# Learning What RaiA Asks of an Antibody, One Substitution at a Time

Our target was the ribosome-associated translation inhibitor RaiA, from an Acidobacteriota bacterium.

Target sequence: MRLLLTGRQVEITSTLRRLVDARLAKLERRLGDALMSVQVVLSKEKNRFVAEIVTHARQDHILTGVGTAASWSASLTGAVKKVLQQAETVKGKWQQRKRSATSVRNLPPAVQVRAPRTRRRA

Starting antibody, heavy and light variable domains: VH: QVQLQESGPGLVKPSETLSLTCAVSGYSVSDYMALGWIRQPPGKGLEWIGSIYGLGITNYNPSLKSRVTISVDTSKNQFSLKLSSVTAADTAVYYCAGREVGYEIFGNWGQGTLVTVSS VL: QSVLTQPPSVSAAPGQKVTISCSGSSSNIGSNSVSWYQQLPGTAPKRLIYDNNQRPSGIPDRFSGSKSGTSATLGITGLQTGDEADYYCGTLDSSNRVVFGGGTKLEIK

Predicted starting complex, target first:
Amino acid sequence: MRLLLTGRQVEITSTLRRLVDARLAKLERRLGDALMSVQVVLSKEKNRFVAEIVTHARQDHILTGVGTAASWSASLTGAVKKVLQQAETVKGKWQQRKRSATSVRNLPPAVQVRAPRTRRRA
Amino acid sequence: QVQLQESGPGLVKPSETLSLTCAVSGYSVSDYMALGWIRQPPGKGLEWIGSIYGLGITNYNPSLKSRVTISVDTSKNQFSLKLSSVTAADTAVYYCAGREVGYEIFGNWGQGTLVTVSS
Amino acid sequence: QSVLTQPPSVSAAPGQKVTISCSGSSSNIGSNSVSWYQQLPGTAPKRLIYDNNQRPSGIPDRFSGSKSGTSATLGITGLQTGDEADYYCGTLDSSNRVVFGGGTKLEIK
């Protein structure tokens, strides 16, 4: 699946990237073949850690989740949970591949991470 | 100071394509979570046309979906709307808008531009 | 017809208070946060409320929002003549499409 990871005035450190990868692994296992692409945006305002996830799923479904918390771990967990809650609503429309979700558990998810930007490549 | 400004022809003939551009200053188009277009027929309510996210993911109003294209030009810090096969029912004020991370819908709006569909 | 239902108009005297309702369903208001917009005559909409009850910086506390079940309410106290405007609720539907109420005209008499 394609991944775009962006920080808004947030440096994407290797530690933060590993945390994002770990949280996305759960999403990839649960959605399997239905998952086409993911955008993750991280923002911090004062004492708020905001993570927003937009998922493009099969049949052009868009699943979203926002997590706001006092840590990246909690905000990312909250965002993933909300994406999965929306997935339950559309699950009956998918030709789900249970085997695909199981097989990604044994391999690291393919995750493409982009460097944080104060501006996009400019 | 963030500003969004719509530009394009104010008069479009029936059956032609309405084409608008939103120029953004004071903020990068790539820093918004989503970019969108909303219209308002004179004296009527707001109607969402569509949104575009990073990676080119689009979500369109089903009533317009077959006629709508939204695209982004990050090198110019602009995004655009094309609405094909217009009729008089497409006469409206058109707004561009940006949605910040963590908000449910748009926060920064352009001032709007009236587009009239007439012979 | 708008997906979210608002009264077409409300009116009140200066200094009084008013509430504006927004009625939806479990698939929109029931599942998603609500925003409110003020549109003064001849201007673009301005966000008054987000996340059901949060005010952006610069919005006075006489504007308030709440949500219960599938309905949302905008409250305005201490009404001023400058509050005469159209007010819109907005949220996401189950497909993350943006839906607005039909708008409520507030008249100050």
């Amino acid at each position: 699946m394609r991944l775009l990871l962006t920080g808004r005035q947030v440096e994407i450190t290797s530690t933060l990237r590993r945390l994002v990868d770990a949280r996305l692994a759960k999403l990839e296992r649960r959605l399997g073949d239905a998952l086409m692409s993911v955008q993750v945006v991280l923002s911090k305002e004062k004492n708020r850690f905001v993570a927003e996830i937009v998922t493009h799923a099969r049949q052009d479904h868009i699943l979203t989740g926002v997590g706001t918390a006092a840590s990246w771990s909690a905000s990312l967990t909250g965002a993933v949970k909300k994406v999965l809650q929306q997935a339950e609503t559309v699950k009956g429309k998918w030709q789900q591949r249970k085997r695909s979700a199981t097989s990604v558990r044994n391999l690291p998810p393919a995750v493409q991470v982009r460097a944080p930007r104060t501006r996009r490549r400019a | 100071q963030v500003q969004l400004q719509e530009s394009g022809p104010g008069l479009v003939k029936p059956s032609e394509t309405l084409s608008l551009t939103c120029a953004v200053s004071g903020y990068s188009v790539s820093d918004y979570m989503a970019l969108g277009w909303i219209r308002q027929p004179p004296g009527k309510g707001l109607e969402w046309i569509g949104s575009i996210y990073g990676l080119g993911i689009t979500n369109y109003n089903p009533s317009l979906k077959s006629r709508v294209t939204i695209s982004v030009d990050t090198s110019k810090n602009q995004f655009s709307l094309k609405l094909s096969s217009v009729t008089a029912a497409d006469t409206a004020v058109y707004y561009c808008a940006g949605r910040e991370v963590g908000y449910e819908i748009f926060g920064n709006w352009g001032q709007g531009t009236l587009v009239t569909v007439s012979s | 017809q708008s997906v979210l239902t608002q009264p077409p108009s409300v009116s009140a005297a200066p200094g009084q208070k008013v509430t504006i309702s927004c009625s939806g369903s479990s698939s929109n208001i029931g599942s998603n946060s609500v925003s409110w917009y003020q549109q003064l005559p001849g201007t673009a909409p301005k966000r008054l409320i987000y996340d059901n009850n949060q005010r952006p910086s610069g919005i006075p506390d006489r504007f308030s929002g709440s949500k219960s079940g599938t309905s949302a309410t905008l409250g305005i106290t201490g009404l001023q003549t400058g509050d005469e405007a159209d007010y819109y609720c907005g949220t996401l539907d189950s497909s993350n499409r943006v839906v607005f109420g039909g708008g409520t005209k507030l008249e100050i008499k």

Every structure and every change in binding described here was computed by a model scoring predicted interfaces, not measured; residues are numbered sequentially along each chain.

## Trial 1: light-chain N96A

In terms of binding the target, N96A presumably made the binder inferior to the incumbent, a plain predicted loss, so Asn96 stayed. This residue sits in CDR-L3. Its side chain hydrogen-bonded to the target's Thr64 and Gln86 and to the backbone of Ile62. Alanine kept only a nonpolar contact with Ile62. The likely reason is the loss of polar groups that the short methyl could not replace.

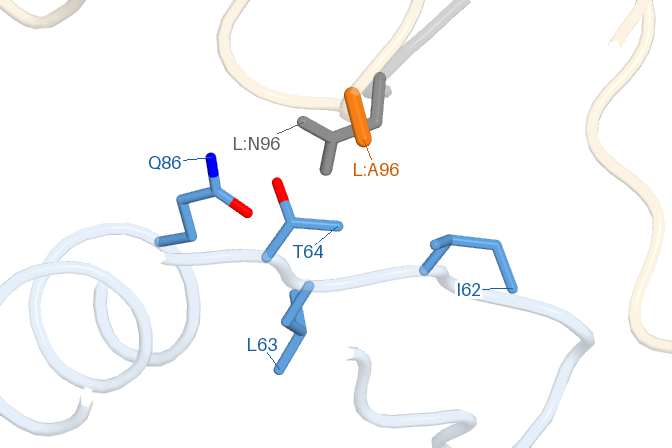
Light-chain N96A, with the old side chain in gray, the new one in orange, and the target's Ile62, Leu63, Thr64 and Gln86 in blue. Here and below, any dashes link polar atoms that lie close in one sampled model; the text follows the consensus of the predictions, so the two can differ.

## Trial 2: heavy-chain I57L

We assessed I57L, and the binder was predicted to outperform the incumbent plainly. Leu57 was carried forward. Position 57, in CDR-H2, lay against the target's His56 and Ile62 both before and after. The contacts therefore don't explain the gain. Leucine and isoleucine are equally greasy but branch differently, so a better fit of shape is a reasonable inference, no more.

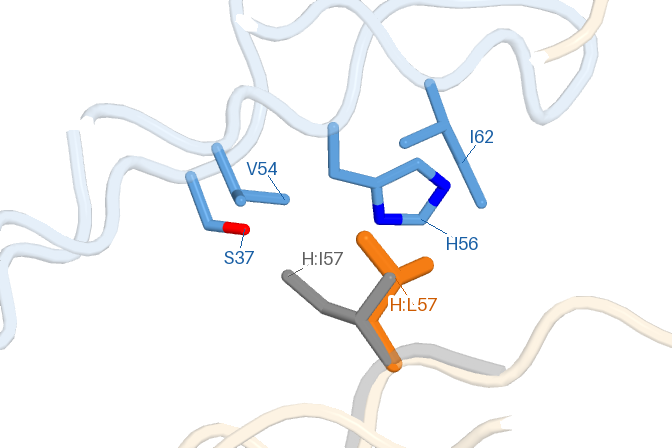
Heavy-chain I57L beside the target's Ser37, Val54, His56 and Ile62.

## Trial 3: heavy-chain L57F with light-chain S94A

Basically, L57F and S94A together pushed predicted binding downward, and by a large margin. The incumbent kept Leu57 and Ser94. Phenylalanine still packed against the target's His56 and Ile62, while light-chain residue 94, in CDR-L3, had no steady target contact with either side chain. The listed contacts don't account for so large a drop. The bulkier aromatic ring may have fitted poorly, but the pair can't tell us which substitution was responsible.

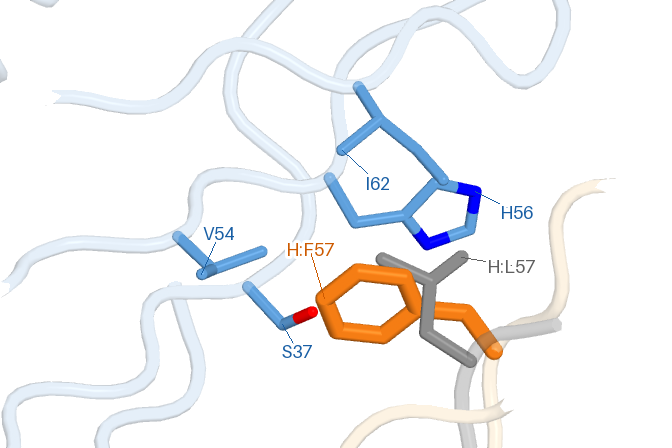
Heavy-chain L57F beside the target's Ser37, Val54, His56 and Ile62.

## Trial 4: heavy-chain Y103R

In terms of binding the target, Y103R presumably made the binder superior to the incumbent, a plain predicted gain, and Arg103 was carried forward. In CDR-H3, Tyr103 had made only marginal contact with the target's Glu52. Arginine formed a salt bridge with the target's Glu45 instead. Pairing a positive side chain with an acidic one is the likely source of the improvement.

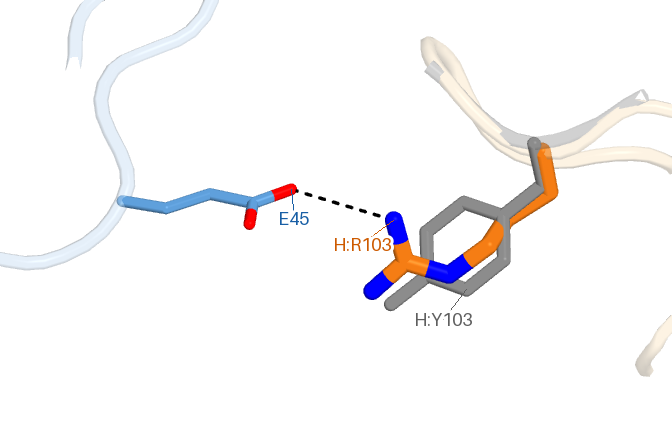
Heavy-chain Y103R beside the target's Glu45.

## Trial 5: heavy-chain G56R

We assessed G56R, and the binder was predicted to perform about like the incumbent, so Gly56 was retained. This CDR-H2 glycine had no steady target contact. Arginine grazed the target's Ser37 and His56, but the whole binder shifted in its modelled pose. Tyr53 gained packing on the target's Thr64, while Met33 lost its contacts with Gln39 and Val54, and the backbone hydrogen bond from Gly54 to Gln39 disappeared. Gains and losses may simply have offset each other.

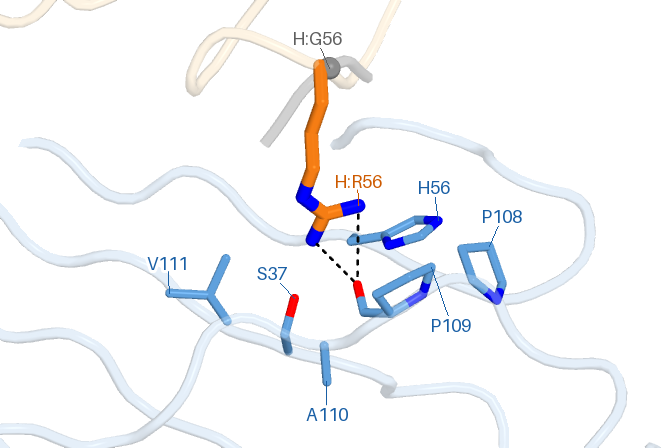
Heavy-chain G56R, with the old binder laid onto the new pose, near the target's Ser37, His56, Pro108, Pro109, Ala110 and Val111.

## Trial 6: heavy-chain L57F with heavy-chain V101A

Basically, L57F and V101A together pushed predicted binding downward, a plain loss, and neither was kept. Phe57 again packed on the target's His56 and Ile62. In CDR-H3, Ala101 still touched the target's Val41, as valine had. Light-chain Asp51 even gained a salt bridge with the target's Arg48, which evidently did not rescue the design. Alanine offers less nonpolar surface than valine, a plausible contributor, though the two effects were not separated.

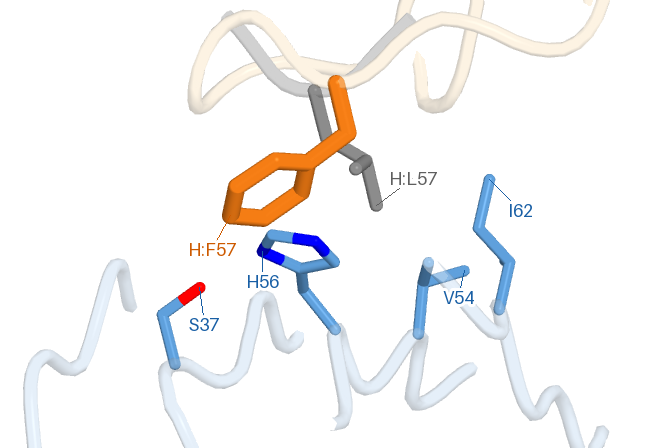
Heavy-chain L57F beside the target's Ser37, Val54, His56 and Ile62.

## Trial 7: heavy-chain V101L with heavy-chain R103Y

In terms of binding the target, V101L and R103Y together presumably made the binder inferior to the incumbent, a plain predicted loss. Val101 and Arg103 remained. Leu101 reached more of the target's strands, touching Ser43, Val50 and Glu52 as well as Val41. Tyr103, however, gave up the salt bridge with Glu45 and only brushed Val66. Met33 and Gly54 also lost contacts with Gln39. Losing the charge pair probably hurt, but the larger leucine may have contributed too.

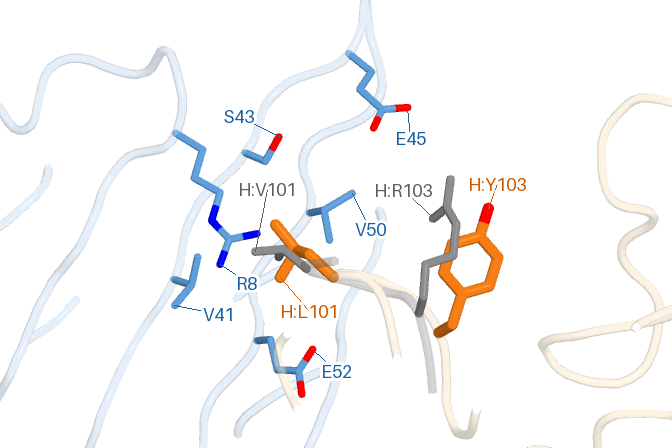
Heavy-chain V101L and R103Y near the target's Arg8, Val41, Ser43, Glu45, Val50 and Glu52.

## Trial 8: light-chain Q54R with light-chain N96K

We assessed Q54R and N96K together, and the binder was predicted to outperform the incumbent plainly. Both were carried forward. At position 96, lysine replaced asparagine's hydrogen bonds with packing on the target's Ile62 and Thr64. In CDR-L2, Gln54 had made no steady contact, and Arg54 came close to the target's Arg48, a pairing of like charges that would normally be unfavorable. Lysine's long, partly nonpolar chain may have helped, but the credit belongs to the pair.

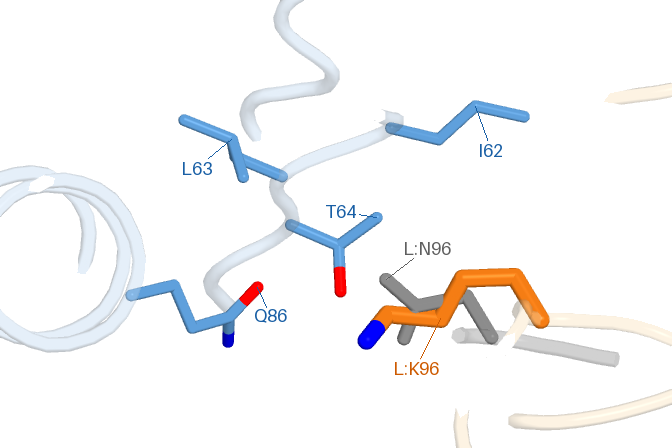
Light-chain N96K beside the target's Ile62, Leu63, Thr64 and Gln86.

## Trial 9: heavy-chain Y32F

Basically, Y32F pushed predicted binding nowhere, and Tyr32 stayed. This CDR-H1 tyrosine only grazed the target's Gln39 and Val41, and phenylalanine had no steady target contact. Removing a hydroxyl that made no listed hydrogen bond to the target would be expected to cost little. Elsewhere, Lys96 gained a hydrogen bond to Thr64, while Ser30 lost its backbone hydrogen bond to Thr6.

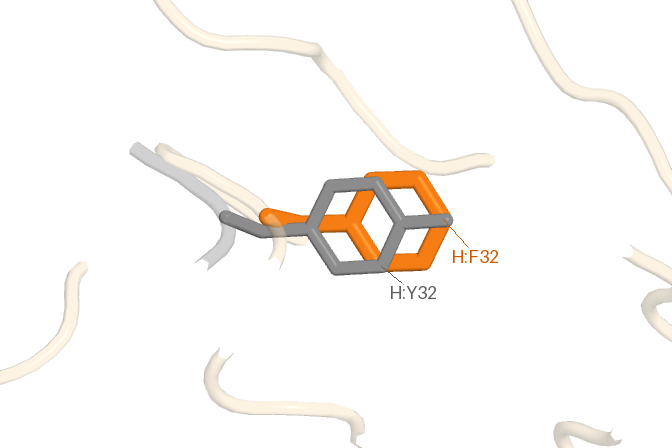
Heavy-chain Y32F, with no target residue close enough to be drawn.

## Trial 10: heavy-chain L55D

In terms of binding the target, L55D presumably made the binder inferior to the incumbent, a plain predicted loss, so Leu55 was kept. In CDR-H2, Leu55 had packed on the target's Arg2 and Leu4. Aspartate turned to Ser37 and His56, hydrogen-bonding to both, and Leu57 lost its contact with Ile62. New polar contacts did not make up the difference, probably because a charged side chain is a poor substitute for greasy packing here.

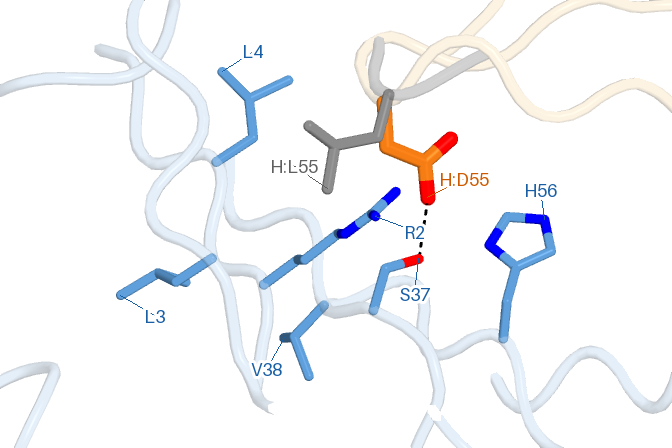
Heavy-chain L55D near the target's Arg2, Leu3, Leu4, Ser37, Val38 and His56.

## Trial 11: heavy-chain Y32F with heavy-chain L57F

We assessed Y32F and L57F together, and the binder was predicted to perform about like the incumbent. Tyr32 and Leu57 stayed. Phe57 held the same partners, His56 and Ile62, while Phe32 only skimmed Gln39. Backbone bonding from Ser30 to Thr6 and Asp31's packing on Arg8 were both lost, without a clear predicted penalty. Phenylalanine at 57 was therefore not costly in every setting, and the contacts don't say why.

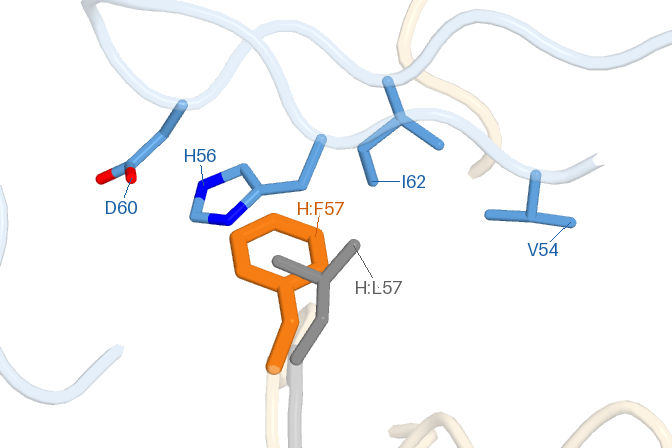
Heavy-chain L57F beside the target's Val54, His56, Asp60 and Ile62.

## Trial 12: heavy-chain G56R with light-chain K96A

Basically, G56R and K96A together pushed predicted binding downward, a plain loss, and the incumbent stood. Arg56 hydrogen-bonded to the target's Ser37, and Glu104 gained a salt bridge with Lys82. But the pose shifted, and Tyr27, Ser30 and Asp31 lost contacts with the target's Arg8 and Thr6. Ala96 touched Thr64 but no longer Ile62. Alanine's short reach is a likely factor, though the pairing leaves that open.

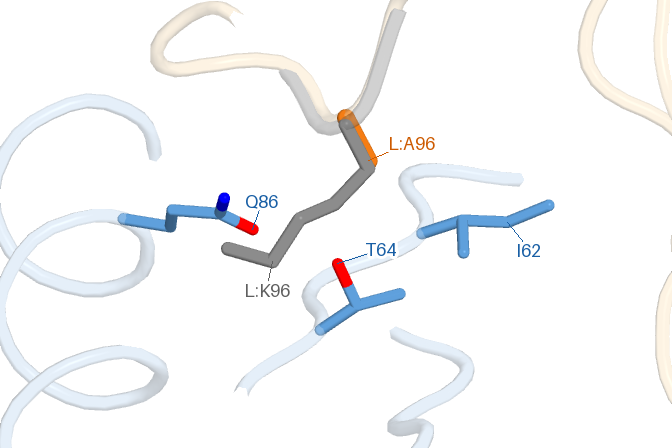
Light-chain K96A, with the old binder laid onto the new pose, beside the target's Ile62, Thr64 and Gln86.

## Trial 13: heavy-chain M33H

In terms of binding the target, M33H presumably made the binder far inferior to the incumbent, a large predicted loss. Met33 stayed. This CDR-H1 residue had packed on the target's Gln39, Val41, Glu52 and Val54. Histidine kept most of that packing, and its backbone gained a hydrogen bond to Gln39. A more polar ring probably suits the valine-lined surface less well than methionine's flexible, nonpolar chain.

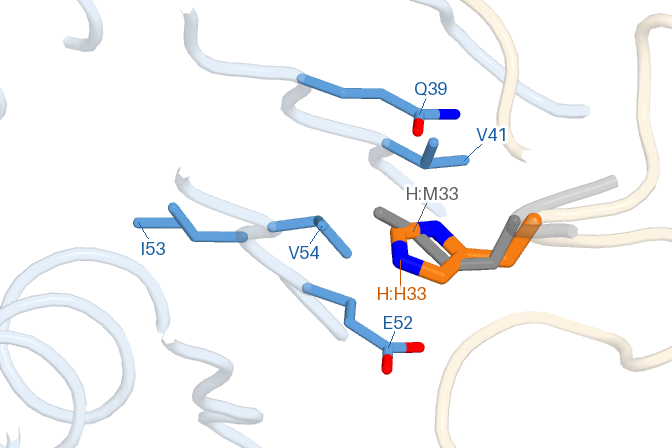
Heavy-chain M33H near the target's Gln39, Val41, Glu52, Ile53 and Val54.

## Trial 14: light-chain L92T with light-chain S94A

We assessed L92T and S94A together, and the binder was predicted to perform about like the incumbent, which was left unchanged. Both positions lie in CDR-L3, and neither had a steady target contact before or after. That absence fits the flat result.

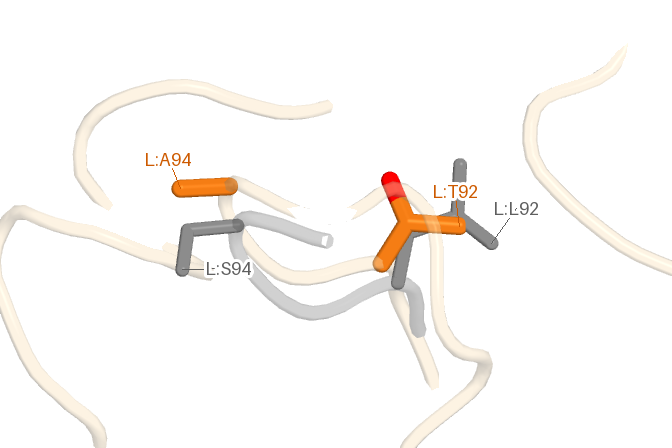
Light-chain L92T and S94A, with no target residue close enough to be drawn.

## Trial 15: light-chain S94A

Basically, S94A alone pushed predicted binding nowhere, and Ser94 was retained. Neither serine nor alanine made a steady target contact, so trimming away the small hydroxyl had little to disturb.

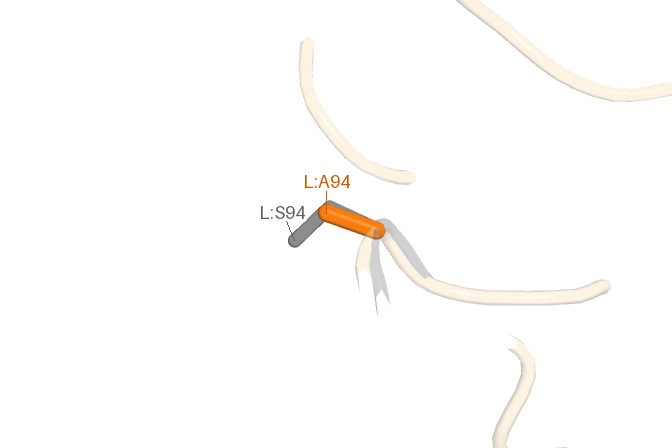
Light-chain S94A, with no target residue close enough to be drawn.

## The design we ended with

The overall best was the incumbent from trial 8, carrying heavy-chain I57L and Y103R with light-chain Q54R and N96K. It was predicted to bind far better than the starting antibody.

Final antibody, heavy and light variable domains: VH: QVQLQESGPGLVKPSETLSLTCAVSGYSVSDYMALGWIRQPPGKGLEWIGSIYGLGLTNYNPSLKSRVTISVDTSKNQFSLKLSSVTAADTAVYYCAGREVGREIFGNWGQGTLVTVSS VL: QSVLTQPPSVSAAPGQKVTISCSGSSSNIGSNSVSWYQQLPGTAPKRLIYDNNRRPSGIPDRFSGSKSGTSATLGITGLQTGDEADYYCGTLDSSKRVVFGGGTKLEIK

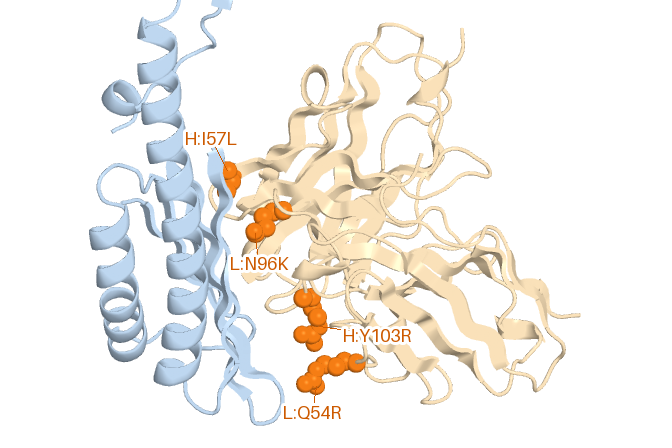
The whole final complex, with the target in pale blue, the binder in pale orange, and the side chains that differ from the start as orange spheres.

## What this target wants from a binder

The predictions favor a nonpolar heavy-chain core. Methionine at 33 suited the target's Val41 and Val54 far better than histidine, and leucine at 55 suited Arg2 and Leu4 better than aspartate. At 57, leucine beat isoleucine against His56 and Ile62. Phenylalanine there never improved a design, but its cost varied with its companions. Valine at 101 is the safe choice, since alanine and leucine appeared only in losing pairs.

Charge helps where it finds an opposite. Arginine at heavy-chain 103 paired with the target's Glu45, and Arg99, never varied, was modelled in a salt bridge with Glu52.

On the light chain, position 96 favors a side chain with some reach towards Ile62 and Thr64. Alanine lost there alone and in a pair, while lysine won alongside Q54R. Arg54 itself sits near the target's Arg48, so its own value remains unproven.

Avoid trading greasy contacts for polar ones in the core, and don't count on arginine at heavy-chain 56, which shifted the pose without a predicted gain. Heavy-chain 32 and light-chain 94 tolerated the small changes tried, making them poor places to look for large improvements.